# Shaping a minibinder for a Pantoea XRE-family protein

The binder covered a largely helical surface of its target, a putative plasmid maintenance system antidote protein of the XRE family from Pantoea. Phenylalanine, leucine, isoleucine and methionine formed a nonpolar strip there, bordered by charged residues and a loop bearing histidine and serine.

Target sequence: MLSVTIMKNSGVFMDGRTSPGQFLAYLMAEQDISVELFCRLAGLDNAAVWSLLSDQLPVTQEVADRLGKVFHSPGFWLIRQAMWELKQPAADDLRD

The starting minibinder had 64 residues, arranged as two helices joined by a loop.

Starting sequence: MSATERRIEKLLTALRAFAYFVSDIEQGDFGGAFTREELEEEAAFYGEEILETIEEIREELAAQ

Backbone model:
């Protein structure tokens, strides 16, 4: 059940389960942007970028603003983080 | 904070982010590999996911 547009451009959004870090890594690889270059473009330090790529640093408003200067928009990154977090509470919620 | 309150806070965050994303699309404030149409489809997907989550919570509360 894929649209022609989705089939032609990317399967990235087919199941909506790509984490923010995974998608960031995809975009950086697609655009051939190194971590070093991305740090300069987004105004983020090296540790923050590696933490984002490993999903250890959540995409907050400030992070989304910086990511959106390089890729897409701040809102894009905020919604991806929020949806990923919303789909992740099962592990914590199962304890209750 | 209860598990339900935590889920509601995450939903509110997702709704705020969704509104922000829609605003970006409407203003044309985006770049990169995707067209406006592709971003609009993604927004619709997230909107449906948010609604489904709300229905799940409503069903859980109704079962209590």
């Amino acid at each position: 059940m894929l649209s022609v547009t989705i089939m032609k451009n990317s399967g990235v959004f087919m199941d909506g389960r790509t984490s923010p870090g995974q998608f960031l890594a995809y975009l950086m690889a697609e655009q051939d942007i190194s971590v070093e270059l991305f740090c300069r473009l987004a105004g983020l330090d090296n540790a923050a970028v590696w933490s984002l790529l490993s999903d250890q640093l959540p995409v907050t408003q400030e992070v989304a603003d910086r990511l959106g200067k390089v890729f897409h928009s701040p809102g894009f990154w905020l919604i991806r983080q929020a949806m990923w977090e919303l789909k992740q509470p099962a592990a914590d919620d199962l304890r209750d | 904070m209860s598990a339900t309150e935590r889920r509601i806070e995450k939903l509110l965050t997702a709704l705020r982010a969704f509104a922000y994303f829609v605003s970006d699309i409407e203003q044309g404030d985006f770049g990169g590999a995707f067209t406006r149409e592709e971003l609009e489809e993604e927004a619709a997907f997230y909107g449906e996911e948010i609604l489904e989550t709300i229905e799940e919570i409503r069903e859980e509360l109704a079962a209590q």

All structures and binding outcomes here were predicted by computation, and none was measured. Each variant was made from the best design so far, called the parent, and substitutions always refer to the binder.

## 1. F34->K and E42->S

Loop residue F34 rested against target F23 and H72, while E42 in helix 2 formed a salt bridge with target R80. Replacing both left predicted binding about the same. K34 found no lasting partner and S42 only grazed target F76, suggesting that neither original interaction was essential.

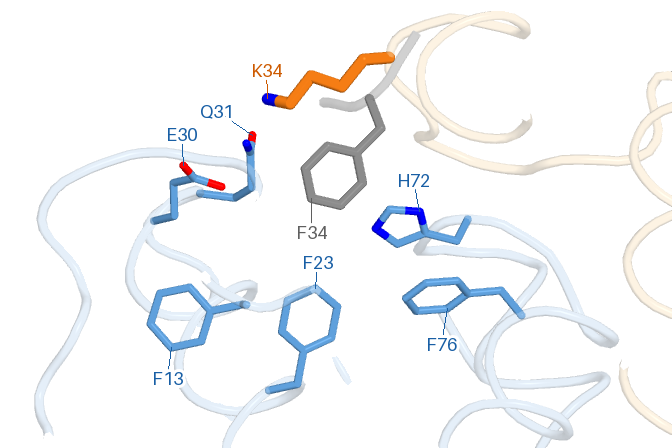
F34->K, with the old side chain in gray, the new in orange, and target residues including F23 and H72 in blue. In every panel, a dashed line is a polar contact in that particular model; the text counts only contacts that most of the models share.

## 2. F21->V, E42->W, F45->S and E49->D

F21 in helix 1 lay on target G75, F76 and I79. In helix 2, E42 paired with target R80, F45 brushed target D15 and G16, and E49 met target M83 and K87. The variant was a poorer predicted binder. It could not be placed reliably; losing aromatic surface may have mattered, but no substitution was isolated.

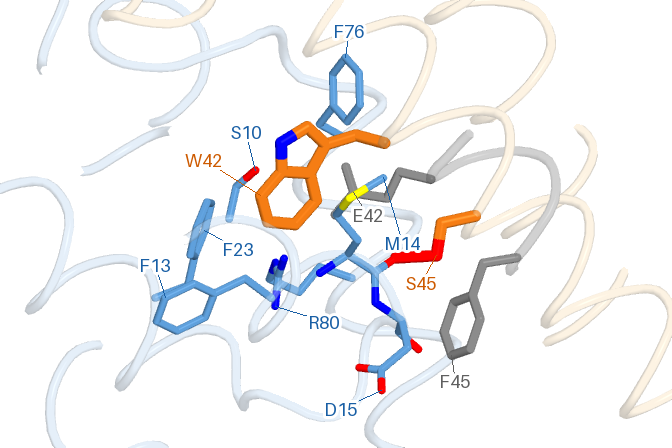
E42->W and F45->S with target M14, D15, F76 and R80.

## 3. A3->T and E38->H

A3 in helix 1 lightly touched target D96, and E38 in helix 2 had no regular partner. The pair of substitutions was computed to be neutral. H38 reached target M7 and binder L39 met target H72, while T3 made no steady contact. These additions brought no evident benefit, and the parent stayed.

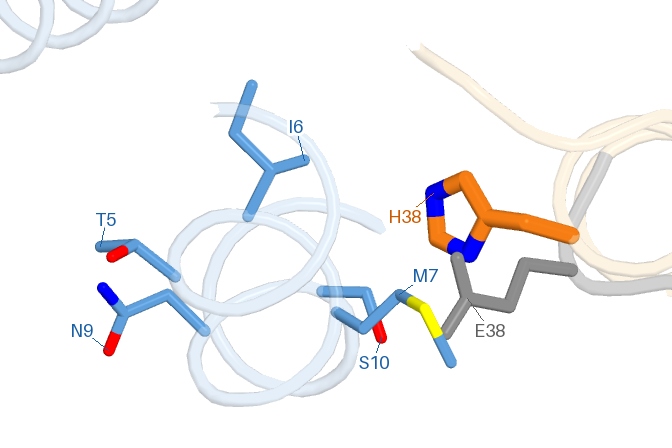
E38->H with target I6, M7 and S10.

## 4. A14->W and D24->K

In helix 1, A14 sat close to target I79, A82 and M83, and D24 hydrogen-bonded to target S73 and the backbone of G75. The result was a large predicted loss, with no dependable bound model. Lysine cannot accept hydrogen bonds as aspartate does, and tryptophan may have crowded the target helix; either could have been responsible.

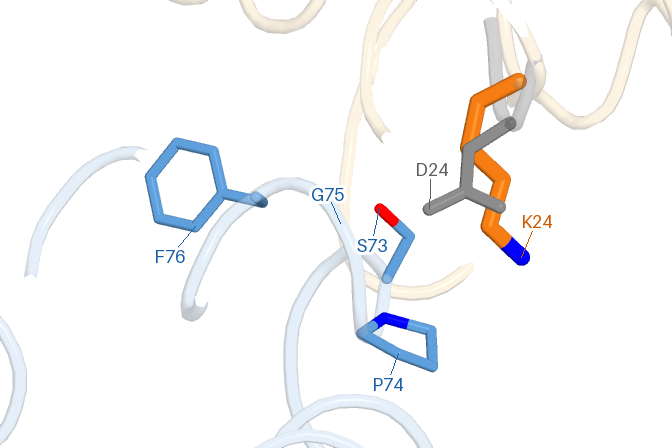
D24->K laid onto the parent's pose, with target S73, P74 and G75.

## 5. R7->N and F18->V

Both helix 1 residues made only glancing contacts, R7 with target L86 and F18 with target I79. Their replacement was computed to be strongly unfavorable, and the binder's placement became uncertain. Such light contacts did not explain the result. Perhaps the helix suffered, since asparagine and valine are both relatively poor helix formers.

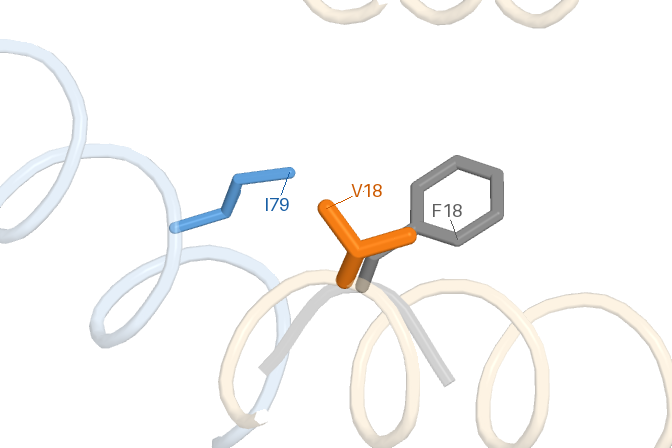
F18->V with target I79.

## 6. D24->G and E49->Y

D24 bonded to target S73 and G75, while E49 lay against target M83 and formed a salt bridge with K87. This variant was a much poorer predicted binder. No reliable complex emerged. Both carboxylates were gone and glycine can loosen a helix, so several causes were plausible.

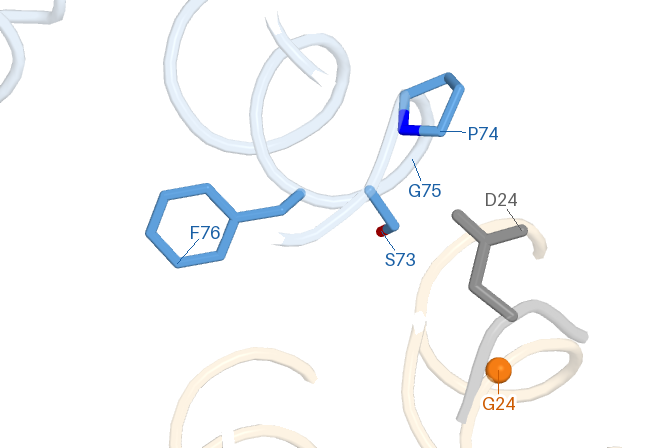
D24->G overlaid on the parent's pose, beside target S73 and G75.

## 7. L11->E, E41->K, E42->S and I50->W

L11 in helix 1 touched target L86. In helix 2, E41 had no steady partner, E42 paired with target R80, and I50 met target M83. A large predicted loss followed, without a trustworthy pose. Since S42 had been tolerated in variant 1, likelier causes were charge at position 11 or bulk at position 50, both beside nonpolar target residues.

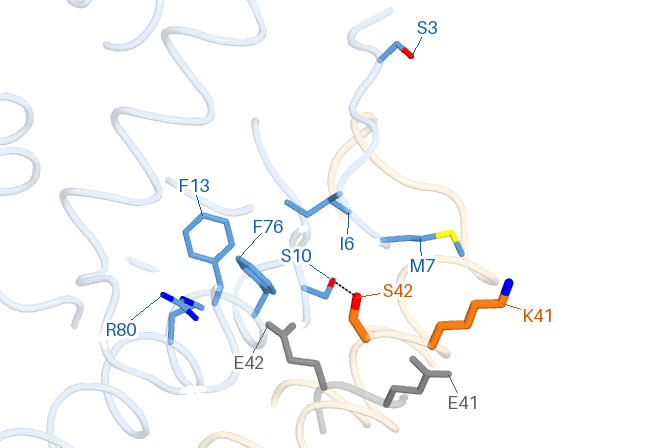
E42->S and E41->K with target M7, F76 and R80.

## 8. T13->I and Y46->F

T13 in helix 1 grazed target A82. Y46 in helix 2 packed against target I79 and M83 and hydrogen-bonded to R80. Predicted binding was essentially unchanged, so the parent was retained. I13 remained peripheral, while F46 kept the packing and added target F76. The tyrosine hydroxyl therefore appeared dispensable.

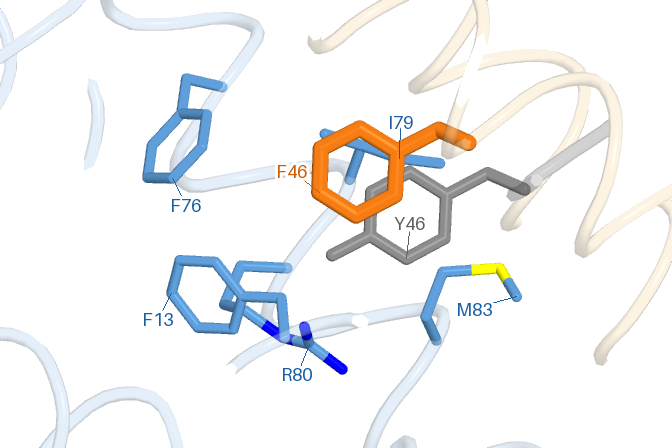
Y46->F among target F76, I79, R80 and M83.

## 9. Y20->Q and F34->Y

Y20 in helix 1 covered target P74, G75 and L78, and F34 contacted target F23 and H72. The combination was computed to be favorable and became the parent.

Q20 retained only target G75. Y34 lay against target F71 and H72 and hydrogen-bonded to the H72 backbone. A ring that also offers a hydroxyl may suit this partly polar loop, although the two substitutions were not separated.

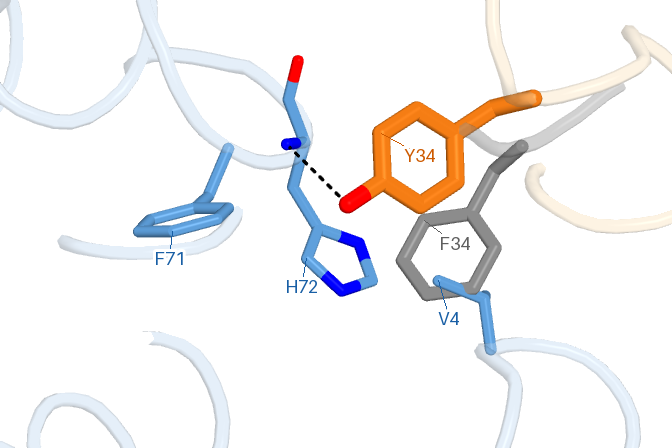
F34->Y with target F71 and H72, the old binder laid onto the new pose.

## 10. A17->Q, D24->P, F30->Y and E42->K

A17 in helix 1 nestled against target L78 and I79, and D24 bonded to target S73 and G75. Loop residue F30 skimmed target H72 and S73, while E42 now touched target M7 and M14 and bonded to H72. The predicted loss was large, and no pose was convincing. Proline was a natural suspect, because it removes the carboxylate and disrupts helices, but the other changes may have contributed.

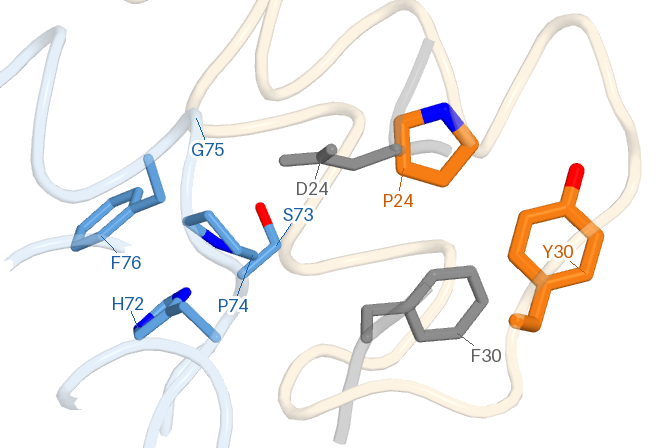
D24->P and F30->Y laid onto the parent's pose, with target H72, S73 and G75.

## 11. K10->Y and E42->H

K10 in helix 1 lay along target E85 and L86 and hydrogen-bonded to the E85 backbone. E42 contacted target M7, M14 and H72. The variant proved a poorer predicted binder. Y10 scarcely reached the target, H42 kept only target M14, and binder F18 slipped from target I79. Losing hydrogen bonds at both substituted sites probably contributed.

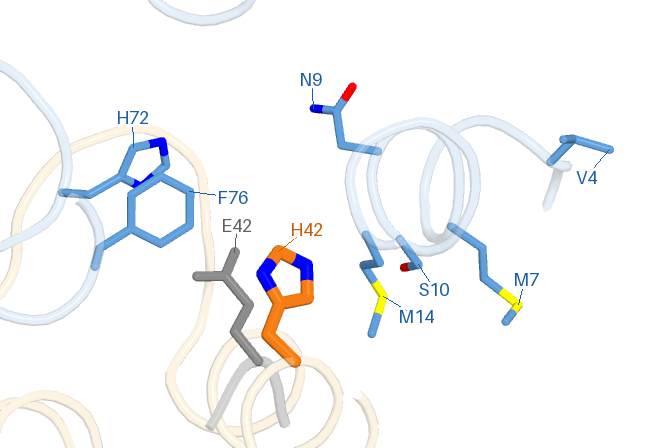
E42->H with target M7, M14 and H72.

## 12. R6->I and A17->L

In helix 1, R6 had no persistent contact in this parent, whereas A17 sat against target L78 and I79. These substitutions were computed to be unfavorable. I6 brushed target D93 and L17 kept alanine's neighbors, but the pose shifted, and binder F18, Q20 and D24 lost packing. The larger leucine may have pushed the helix out of its seat.

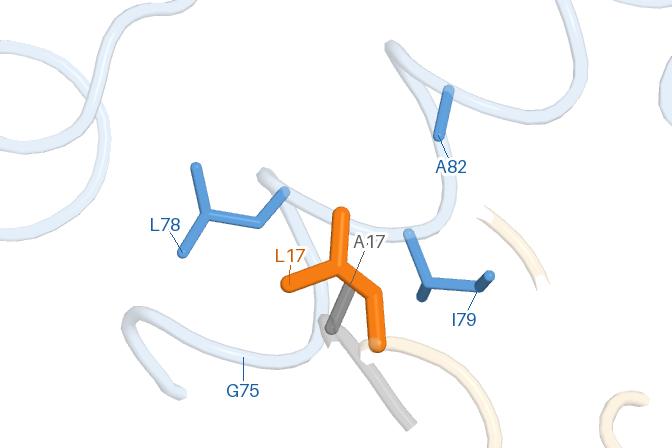
A17->L with target L78, I79 and A82.

## 13. G31->S and E42->Q

Loop residue G31 shared a backbone hydrogen bond with target H72. E42 also bonded to that histidine and touched target M7 and M14. The outcome was a predicted gain, and both substitutions were carried forward.

S31 preserved the backbone bond, added one to the backbone of target V70, and packed against target F71. Q42 kept target M14 and H72. Serine plausibly fastened the loop more securely, though removing the charge at position 42 could also have helped.

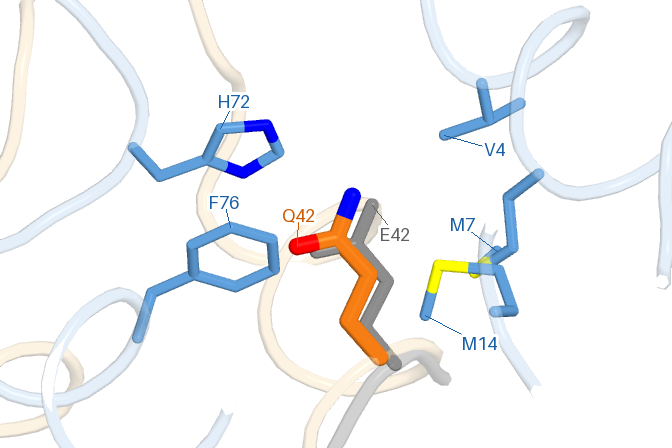
E42->Q with target M7, M14 and H72.

## 14. Q20->Y, F30->Y, S31->G and Q42->E

Q20 touched target G75, F30 met target S73, S31 engaged target V70, F71 and H72, and Q42 contacted target M14 and H72. Changing all four gave a much poorer predicted binder.

Y20 gained target L78 and a hydrogen bond to Q61, and Y30 and E42 kept their predecessors' partners. G31, however, lost target V70 and F71. Undoing three adopted substitutions probably outweighed the new contacts, although Y30 could not be excluded as a cause.

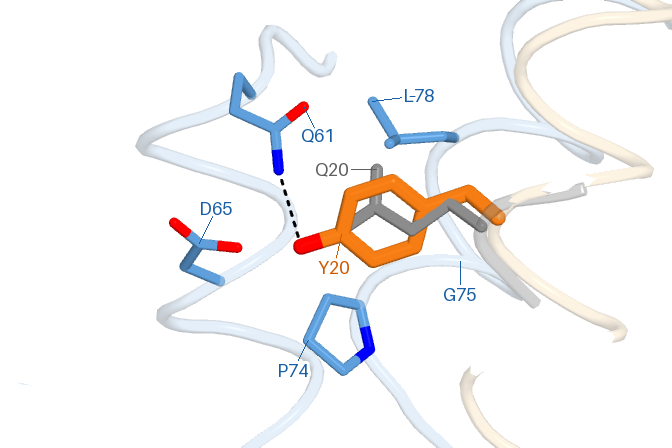
Q20->Y with target Q61, G75 and L78.

## 15. K10->L, F21->L, F30->M and E49->F

K10 bonded to the target E85 backbone and touched L86, F21 covered target G75 and F76, F30 met target S73, and E49 engaged target M83 and K87. The set was computed to be highly unfavorable.

L10, L21 and F49 retained those neighbors, but the hydrogen bond and salt bridge vanished, and M30 merely grazed target H72. Nonpolar packing apparently could not replace the polar interactions, the original rings, or both.

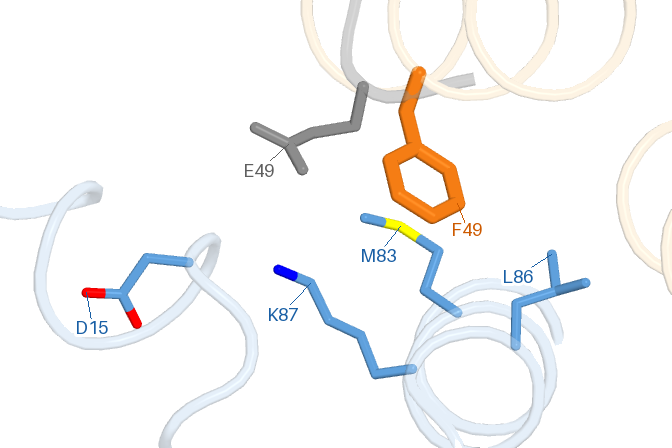
E49->F with target M83 and K87.

## 16. F21->H and D24->L

F21 rested on target G75 and F76, and D24, a helical turn away, bonded to target S73 and G75. Replacing them produced a large predicted loss and no credible bound arrangement. Histidine made the ring more polar, and leucine's side chain cannot hydrogen-bond. Every variant lacking D24 had fared badly, suggesting an anchoring role, though it was never changed alone.

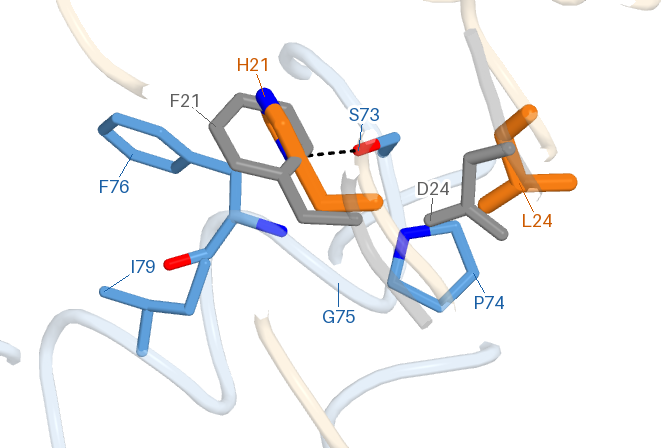
F21->H and D24->L with target S73, G75 and F76.

## 17. Y46->F, E49->D, I50->L and T53->V

Along helix 2, Y46 contacted target M14, F76, I79 and M83 and bonded to R80. E49 engaged target M83 and K87, I50 skimmed target I79 and M83, and T53 met target L86. This variant was a better predicted binder and became the parent.

F46 packed against target F76, I79, R80 and M83, and D49 preserved the salt bridge. L50 settled on target M83, V53 met target L86, and binder Y34 gained packing with target E30. A closer nonpolar fit was the likely reason. Because F46 had appeared in a neutral variant, the benefit may have required its companions.

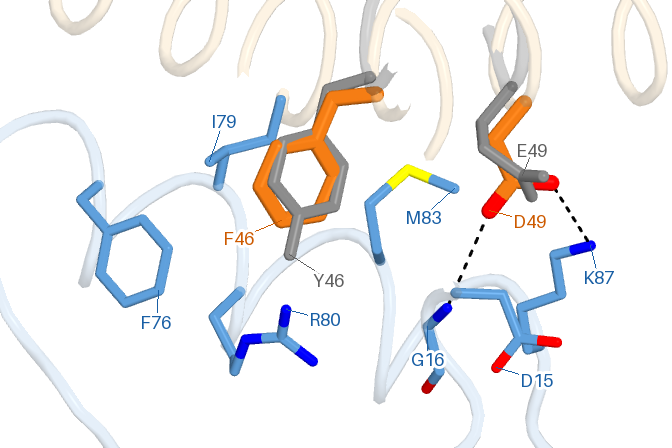
Y46->F and E49->D with target F76, R80, M83 and K87.

## 18. Y34->K and D49->E

Y34 now lay against target L27, E30 and H72 and hydrogen-bonded to E30, while D49 engaged target M83 and K87. A predicted loss resulted. E49 kept both partners, but K34 had no stable contact and binder Q42 lost its bond to target H72. Lysine had been tolerated in variant 1, so the cost here probably reflected tyrosine contributing more than the original phenylalanine.

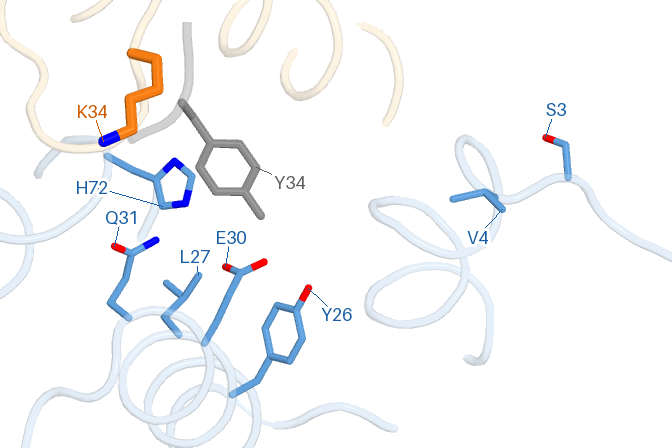
Y34->K with target L27, E30 and H72.

## 19. A14->Y and L50->W

A14 lightly touched target I79, A82, M83 and L86, and L50 rested on target M83. Enlarging both was computed to be strongly unfavorable. Y14 packed against the target helix, but W50 hardly reached target M83, binder F46 lost that methionine, and binder Y34 lost target E30. Together with variants 4 and 7, this suggested too little room for large rings at these positions.

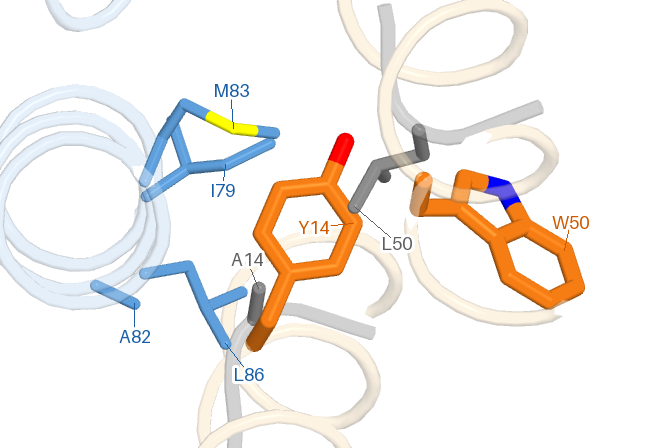
A14->Y and L50->W with target I79, A82, M83 and L86.

## What this target wants from a binder

The best design was variant 17, a far better predicted binder than the start. It carried Y20->Q, G31->S, F34->Y, E42->Q, Y46->F, E49->D, I50->L and T53->V.

Final sequence: MSATERRIEKLLTALRAFAQFVSDIEQGDFSGAYTREELEEQAAFFGEDLLEVIEEIREELAAQ

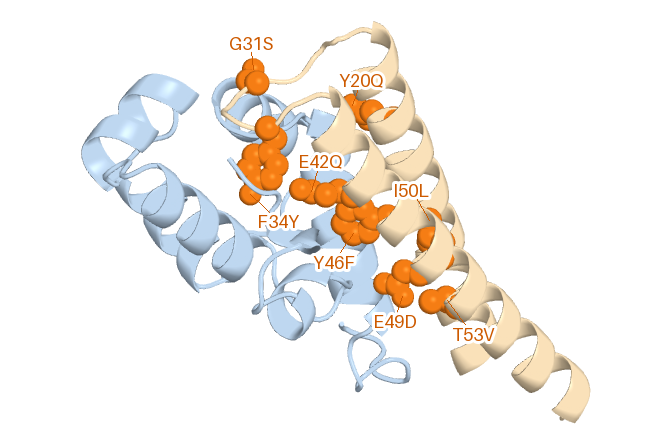
The final complex, with the target in pale blue, the binder in pale orange, and side chains that differ from the start as orange spheres.

The predictions favored a closely fitted nonpolar face against the target helix from G75 to L86. On the binder, this meant aromatic rings at 18, 21 and 46, small alanines at 14 and 17, and moderate aliphatic side chains at 50 and 53.

Around that face, they favored specific polar partners: binder D24 for target S73 and the G75 backbone, an acid at 49 for target K87, and lysine at 10 near target E85 and L86. In the binder's loop, serine at 31 reached the target backbone, at G68 and K69 in the final model, and tyrosine at 34 combined packing with a hydrogen bond to target E30. Glutamines at 20 and 42 accompanied these loop changes.

The predictions disfavored variants that replaced D24 or F21, added bulk at 14 or 17, put tryptophan at 50, or traded the polar side chains at 10 and 49 for nonpolar or aromatic ones. Because substitutions always came in groups, each of these single-position preferences remains an inference.